# A nanobody interface with the Brevibacterium head-to-tail stopper

The target is the head-to-tail stopper from Brevibacterium, possibly a single domain of it: MADELELFWVHKTTVRTYEGSGPFGETYAAPVDVPCFIDSTRKLVRDQTGREVVAEATIQGPVTHAAKFTPESLATINGAERTVLTVATHYSGSLGLPDHFEVTTT

The starting binder is a 115-residue nanobody: QVQLQESGGGLVQAGGSLRLSCAASGSIFGINIRTWYRQAPGKQREWVATMNFTGQERYASSVEGRFTLSRDNAKNTVYLQMNSLKPEDTAVYYCNLMTLYRSYWGQGTQVTVSS

Folding the sequences together gives this model.
């Protein structure tokens, strides 16, 4: 059962979780590789300040990794770091579907 | 909406072969997996094999080496080639298509392997 759900995550991103600002600028956690699916379809989203921005990509992956993708975190797509804009989690409950995160990036 | 239609089941002697088909109709967007399950009378449903959107495959240990997944993307159809069939393979075989948000089931096709 669990082994077949791994086949959803055909891509990989490297995430550096945003930890805040300090005296030497922005601070990020050590990079972590996360199994995922990356979709480069552009869409309009609202960032955490309420501004409409264009997301250049969407990353979906196992919900156990969702906390790594706070807004302002950096996720690597095709060798380039992209800024996390929005984060959502989806839980299926008794439906047996994969619990997953959905993240949009620049 | 997605609908699944299984076909290819039947009666076959031990050692024989069958090819099951799972045709999907409707629009399927985004990531998905296609899975074969089987259920014999009085037993729980058992995972058999899964193929993802990119063609990666996984098999249950009980069928690995004997069963092979393949697909025809133009027909949106996944096949299960079952070789070296044993009486223990007797079951109703169900196709499932799962997206992140929905699960779709076919009606099942009976496979009976006689000794």
């Amino acid at each position: 059962m669990a082994d077949e759900l791994e086949l959803f995550w055909v891509h990989k991103t490297t995430v550096r979780t945003y930890e805040g600002s300090g005296p030497f600028g922005e601070t990020y956690a050590a990079p972590v590789d996360v199994p995922c699916f990356i979709d480069s379809t552009r869409k309009l989203v609202r960032d955490q300040t309420g501004r409409e921005v264009v997301a250049e990509a969407t990353i979906q992956g196992p919900v156990t990794h969702a906390a790594k993708f706070t807004p302002e975190s950096l996720a690597t797509i095709n060798g380039a770091e992209r800024t996390v804009l929005t984060v959502a989690t989806h839980y299926s409950g008794s439906l047996g579907l994969p619990d997953h995160f959905e993240v949009t990036t620049t | 909406q997605v609908q699944l239609q299984e076909s290819g089941g039947g009666l076959v002697q031990a050692g024989g072969s069958l090819r099951l088909s799972c045709a999907a109709s409707g629009s399927i967007f985004g990531i998905n997996i296609r899975t074969w399950y089987r259920q014999a009378p009085g037993k729980q449903r058992e995972w058999v094999a899964t193929m993802n959107f990119t063609g990666q495959e996984r098999y249950a240990s009980s069928v690995e080496g004997r069963f092979t997944l393949s697909r025809d993307n133009a027909k949106n159809t996944v096949y299960l080639q079952m070789n070296s069939l044993k009486p223990e393979d007797t079951a109703v075989y169900y196709c499932n298509l799962m997206t992140l948000y929905r699960s779709y089931w076919g009606q099942g096709t009976q496979v009976t392997v006689s000794s």

The site on the target combines helical residues (Asp3, Glu4, Leu5, Leu7, Phe8), strand residues (Phe37, Gln60, His100, Glu102) and loop residues (Trp9, Val10, Gly96, Leu97, Pro98). Numbering runs sequentially along each chain and follows no antibody scheme. Residues belong to the binder unless assigned to the target. All structures and binding effects described here are computed, not measured in a laboratory. Each variant derives from, and is compared with, the best design so far, termed the incumbent.

## CDR1 and the target helix

The first substitution, p.Ile31Asn, replaces a CDR1 side chain that packs against target Phe8, Trp9 and Phe37. Its predicted outcome is a more stable complex, and the variant becomes the incumbent. Asn31 retains only the contact with target Phe37, while Phe53 now reaches target Phe8. A smaller, polar residue may let neighbouring side chains settle better.

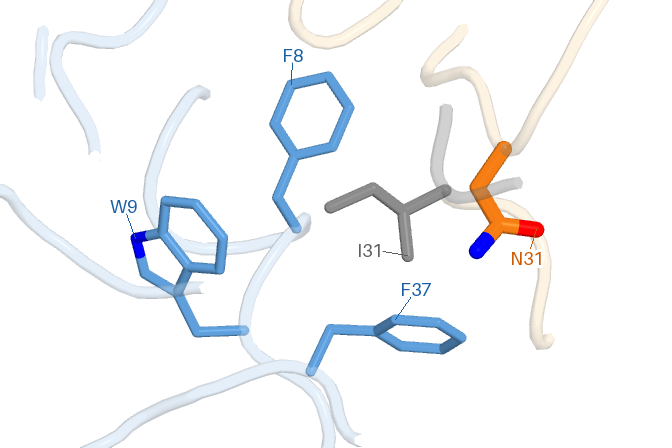
The p.Ile31Asn substitution beside target Phe8, Trp9 and Phe37, with the old side chain gray, the new one orange and target residues blue. Here and below, any dashes link polar atoms that lie close in one sampled model; only those that persist from model to model count as bonds in the text.

Nearby, p.Ile33Leu alters a residue resting on target Leu5, Leu7 and Phe8. The expectation is that it strengthens binding, and it is carried forward. Leucine keeps the same partners, but Asn31 now packs on target Phe8 and hydrogen-bonds to its backbone, and Arg58 forms a salt bridge with target Glu6. Tyr37, Phe53 and Met98 lose contacts with target Glu4, Phe8 and Leu5, respectively. Moving the side-chain branch point may subtly reseat the loop.

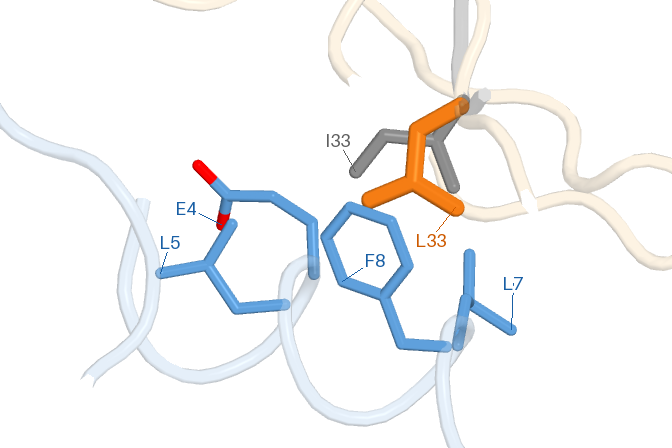
The p.Ile33Leu substitution with target Glu4, Leu5, Leu7 and Phe8.

Two phenylalanines enter together in p.Leu33Phe and p.Arg58Phe. Leu33 lies against the helix, while Arg58, in CDR2, packs on target Leu7, pairs with target Glu6 and hydrogen-bonds to the backbone of target Asp3. In this variant, the binder's predicted hold is far weaker, and no reliable bound arrangement emerges. Crowding by the rings is plausible, but neither substitution can be blamed individually.

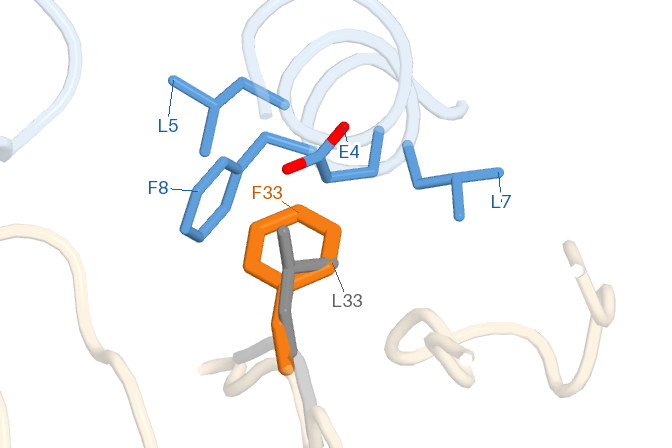
The p.Leu33Phe substitution, overlaid on the earlier design's pose, with target Glu4, Leu5, Leu7 and Phe8.

A single substitution, p.Arg58Ile, removes the same arginine and its polar links. The computed outcome is essentially unchanged stability, so the incumbent stands. Ile58 packs against target Glu4 and Leu7, suggesting that nonpolar contact can substitute for the salt bridge.

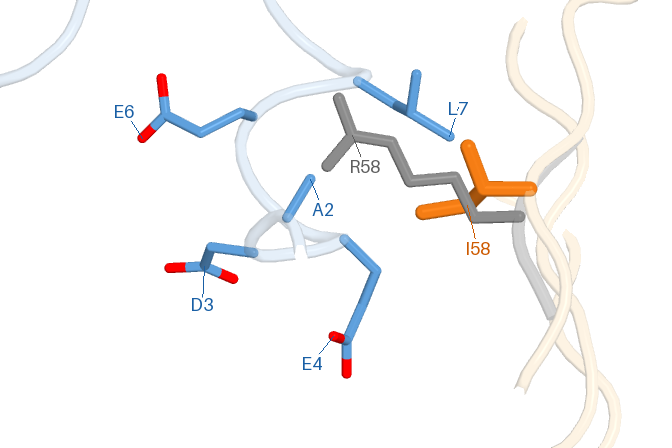
The p.Arg58Ile substitution with target Ala2, Asp3, Glu4, Glu6 and Leu7.

## CDR3 and the target's strands and loops

In CDR3, p.Leu100Gln changes a residue nestled among target Phe8, Trp9, Gln60, Pro98 and His100. It is expected to weaken binding greatly. Glutamine hydrogen-bonds to target Gln60 but loses target Trp9, and Tyr101 loses its hydrogen bond to target His100. The new bond probably cannot repay the cost of placing an amide in largely nonpolar surroundings.

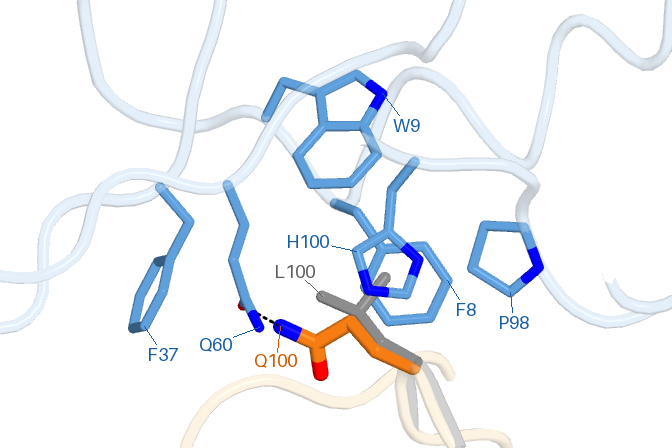
The p.Leu100Gln substitution with target Phe8, Trp9, Phe37, Gln60, Pro98 and His100.

The substitution p.Ser103Ala removes a hydroxyl from a residue that only grazes target Leu97. The modelled hold on the target is about the same, and the variant is not retained. Alanine makes equally marginal contact. Arg58 loses its polar links to target Asp3 and Glu6, again suggesting that they are dispensable.

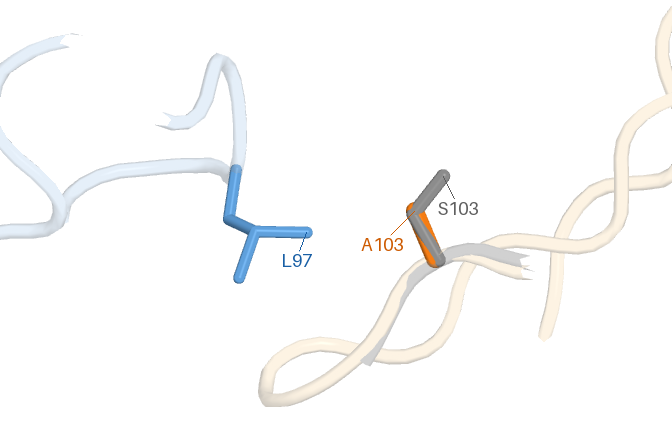
The p.Ser103Ala substitution beside target Leu97.

Another hydroxyl is removed by p.Tyr101Phe, where the tyrosine hydrogen-bonds to target Gln60, His100 and Glu102 and packs against target His90 and His100. The predicted outcome is a complex of similar stability, and the incumbent remains. Phenylalanine keeps the histidine packing without the hydrogen bonds. Those bonds may merely replace interactions otherwise made with water.

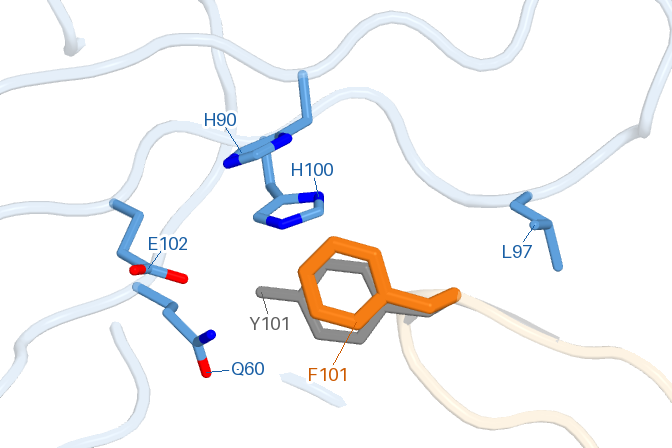
The p.Tyr101Phe substitution with target Gln60, His90, Leu97, His100 and Glu102.

With p.Leu100Trp, a large aromatic group replaces the leucine lying between target Phe8, Trp9, Gln60, Pro98 and His100. The calculation indicates much weaker binding. Yet tryptophan keeps those partners, reaches target Phe37 and hydrogen-bonds to target Gln60. Met98 regains target Leu5, while Tyr101 loses its bond to target His100. The contacts alone do not explain the loss, although the ring may be too bulky for a space that suits leucine.

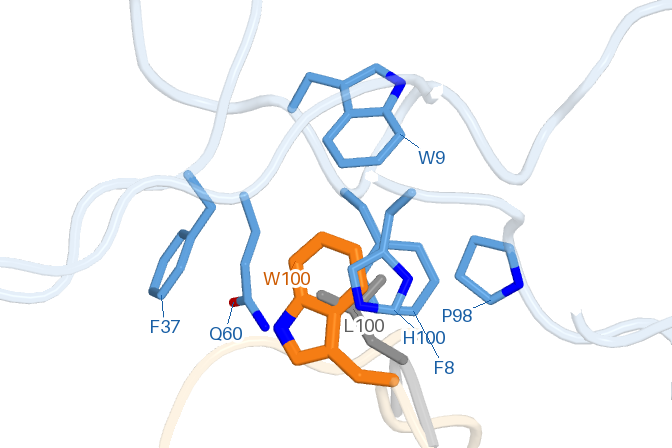
The p.Leu100Trp substitution with target Phe8, Trp9, Phe37, Gln60, Pro98 and His100.

## The rim of the interface

In CDR1, p.Asn32Gly deletes a side chain at a position that merely brushes target Phe8. The binder's predicted hold is weaker. Gly32 remains peripheral, but Asn31 loses both its packing and its backbone hydrogen bond with target Phe8. Glycine's flexibility may unsettle the loop that positions this neighbour.

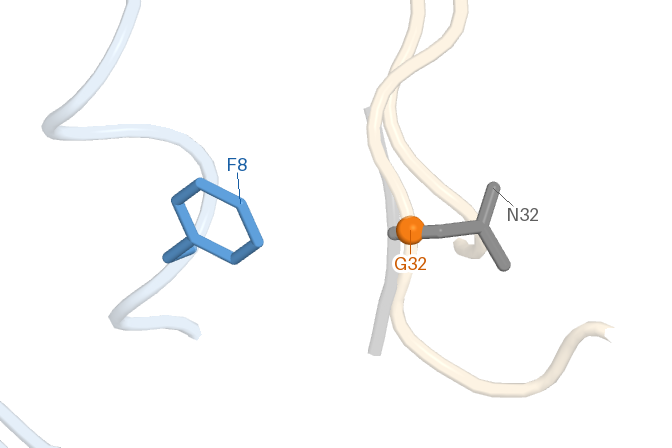
The p.Asn32Gly substitution beside target Phe8.

The CDR3 substitution p.Arg102Ser shortens a residue in slight contact with target Leu97. Its computed outcome is no appreciable change in stability, and it is set aside. Serine is just as peripheral, so the arginine's length and charge appear to contribute little.

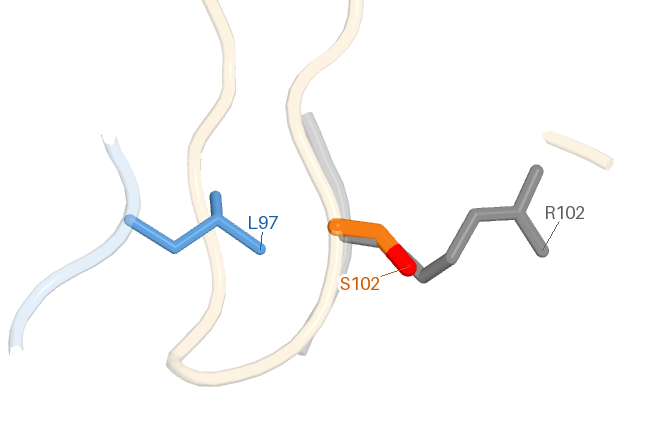
The p.Arg102Ser substitution beside target Leu97.

Position 32, at the edge of target Phe8, changes again in p.Asn32Thr. Binding is expected to stay much the same, leaving the incumbent in place. Threonine also scarcely meets the target, and Asn31 keeps its contacts, although Arg58 loses its salt bridge. This supports the inference that the position needs backbone restraint more than asparagine specifically.

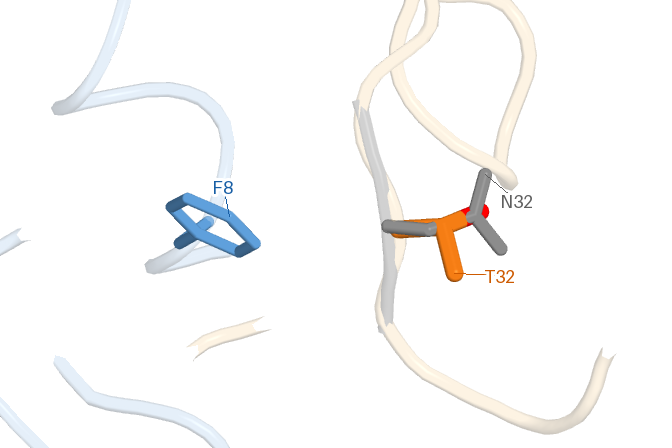
The p.Asn32Thr substitution beside target Phe8.

The pair p.Gly30Ile and p.Gln56Glu alters CDR1 and CDR2 together. Gly30 has no consistent target contact, and Gln56 skims target Leu7 and Val10. In this variant, the modelled hold is stronger, and it becomes the incumbent. Ile30 lightly touches target Phe37, Phe29 now packs against that ring, and Glu56 packs on target Leu7. The Arg58 salt bridge and the Tyr101 bond to target His100 disappear. Better packing at the rim may explain the gain, but the contributions of the two substitutions cannot be separated.

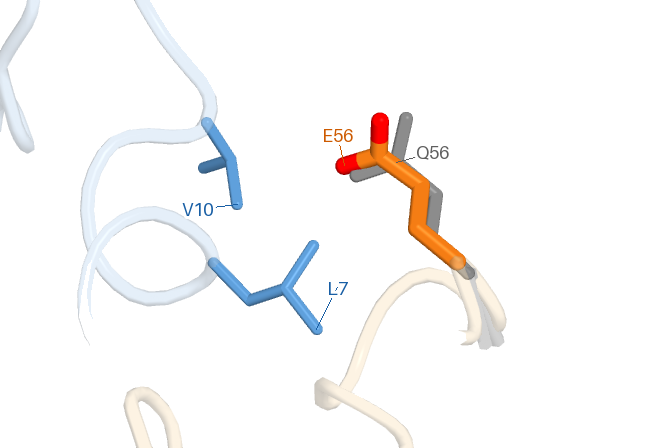
The p.Gln56Glu substitution with target Leu7 and Val10.

On this new background, p.Arg102Ser again replaces the arginine bordering target Leu97. The predicted outcome is essentially unchanged stability, and the arginine stays. Serine remains at the margin, which probably explains the tolerance.

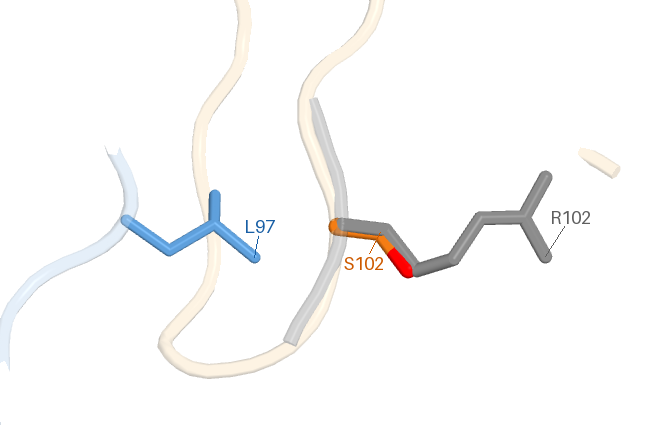
The p.Arg102Ser substitution on the updated incumbent, beside target Leu97.

## The hydrophobic contacts of all three loops

In CDR2, p.Phe53Pro replaces a ring that packs against target Val10 and Phe37. The expectation is that it weakens binding severely. Proline only grazes target Leu7, Phe29 loses target Phe37, and Asn31 loses its hydrogen bond to the target Phe8 backbone. Lost nonpolar surface and a constrained backbone may together disturb both CDR1 and CDR2.

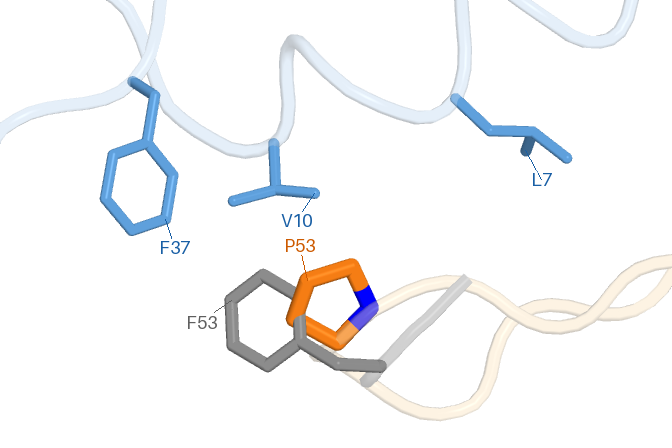
The p.Phe53Pro substitution with target Leu7, Val10 and Phe37.

The substitution p.Phe53Arg exchanges the same ring for a long, charged side chain. The binder's computed hold is weaker, though less drastically than with proline. Arginine keeps target Phe37 but loses target Val10, and Ile30 replaces Phe29 in packing against target Phe37. Its aliphatic stem probably reproduces only part of the ring's contribution.

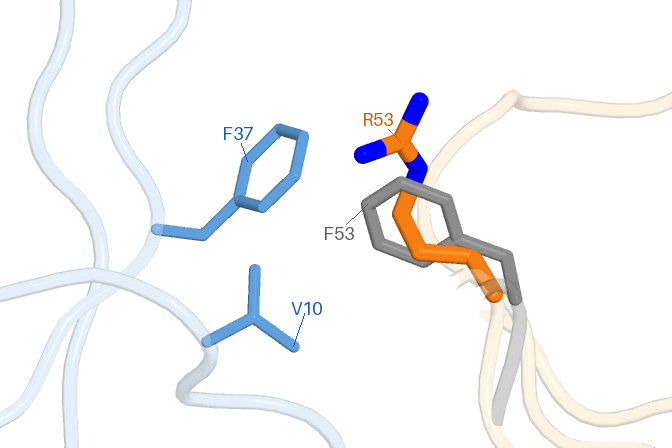
The p.Phe53Arg substitution with target Val10 and Phe37.

Together, p.Leu33Met and p.Leu100Asp replace the leucine on target Leu5, Leu7 and Phe8 and the leucine enclosed by target Phe8, Trp9, Gln60, Pro98 and His100. The predicted outcome is severe destabilization, with no dependable binding geometry. Burying a charge at position 100 would be costly, consistent with the glutamine result, but a contribution from methionine cannot be excluded.

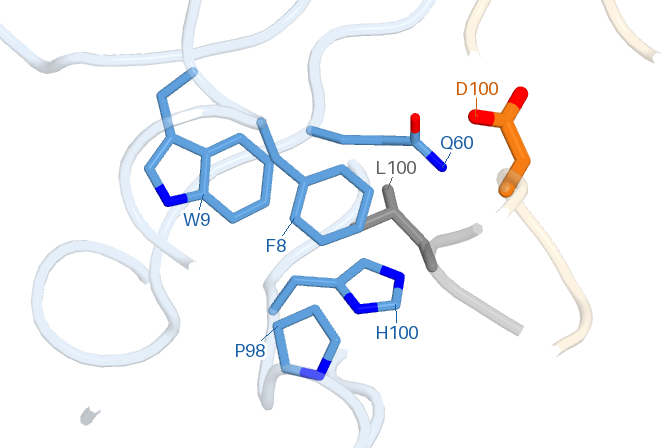
The p.Leu100Asp substitution, overlaid on the earlier design's pose, with target Phe8, Trp9, Gln60, Pro98 and His100.

In CDR1, p.Phe29Ser removes the ring resting on target Phe37, while p.Leu33Ile restores the original residue against target Leu5, Leu7 and Phe8. Binding is expected to remain about the same, and the incumbent is kept. Ser29 makes no persistent contact, Ile33 loses target Leu5, and Tyr101 recovers its bond to target His100. Leucine's earlier advantage may depend on context, although the paired substitutions could mask each other.

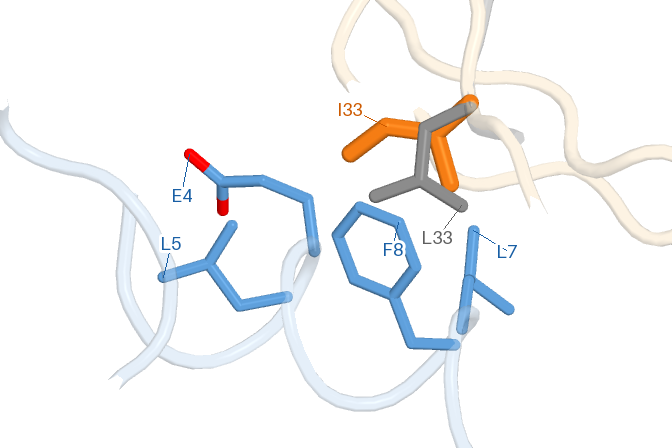
The p.Leu33Ile substitution with target Glu4, Leu5, Leu7 and Phe8.

## The assembled interface

The best design overall carries p.Gly30Ile, p.Ile31Asn, p.Ile33Leu and p.Gln56Glu. Its interface is modelled with confidence, and it is predicted to bind far better than the starting nanobody.

Its sequence is: QVQLQESGGGLVQAGGSLRLSCAASGSIFINNLRTWYRQAPGKQREWVATMNFTGEERYASSVEGRFTLSRDNAKNTVYLQMNSLKPEDTAVYYCNLMTLYRSYWGQGTQVTVSS

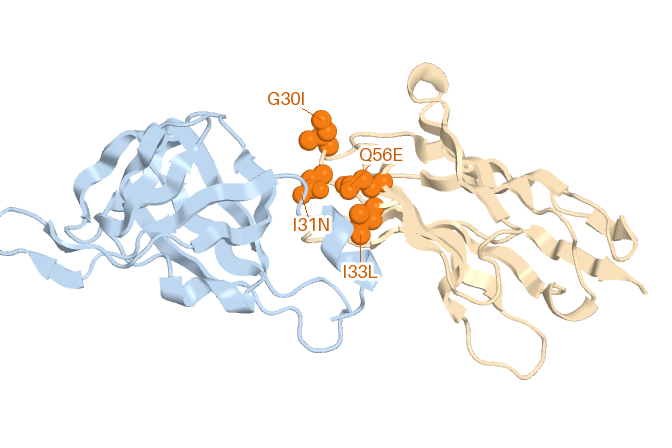
The final complex, with the target pale blue, the binder pale orange and side chains that differ from the start shown as orange spheres.

The predictions favor close nonpolar packing around target Leu7, Phe8, Trp9, Val10 and Phe37. This means leucine at binder position 100, phenylalanine at 53, and a branched aliphatic residue at 33, preferably leucine. They also favor asparagine at 31, which can hydrogen-bond to the target Phe8 backbone, and Ile30 with Glu56 as a pair. Trp47, Thr50, Asn52, Thr54 and Met98 make further contacts but remain untested.

Position 101 accepts either tyrosine or phenylalanine, position 58 tolerates isoleucine, and positions 102 and 103 appear permissive. The predictions argue against polar or oversized side chains at 100, proline or arginine at 53, glycine at 32, and paired phenylalanines at 33 and 58. On this surface, a good fit appears to matter more than additional hydrogen bonds or salt bridges.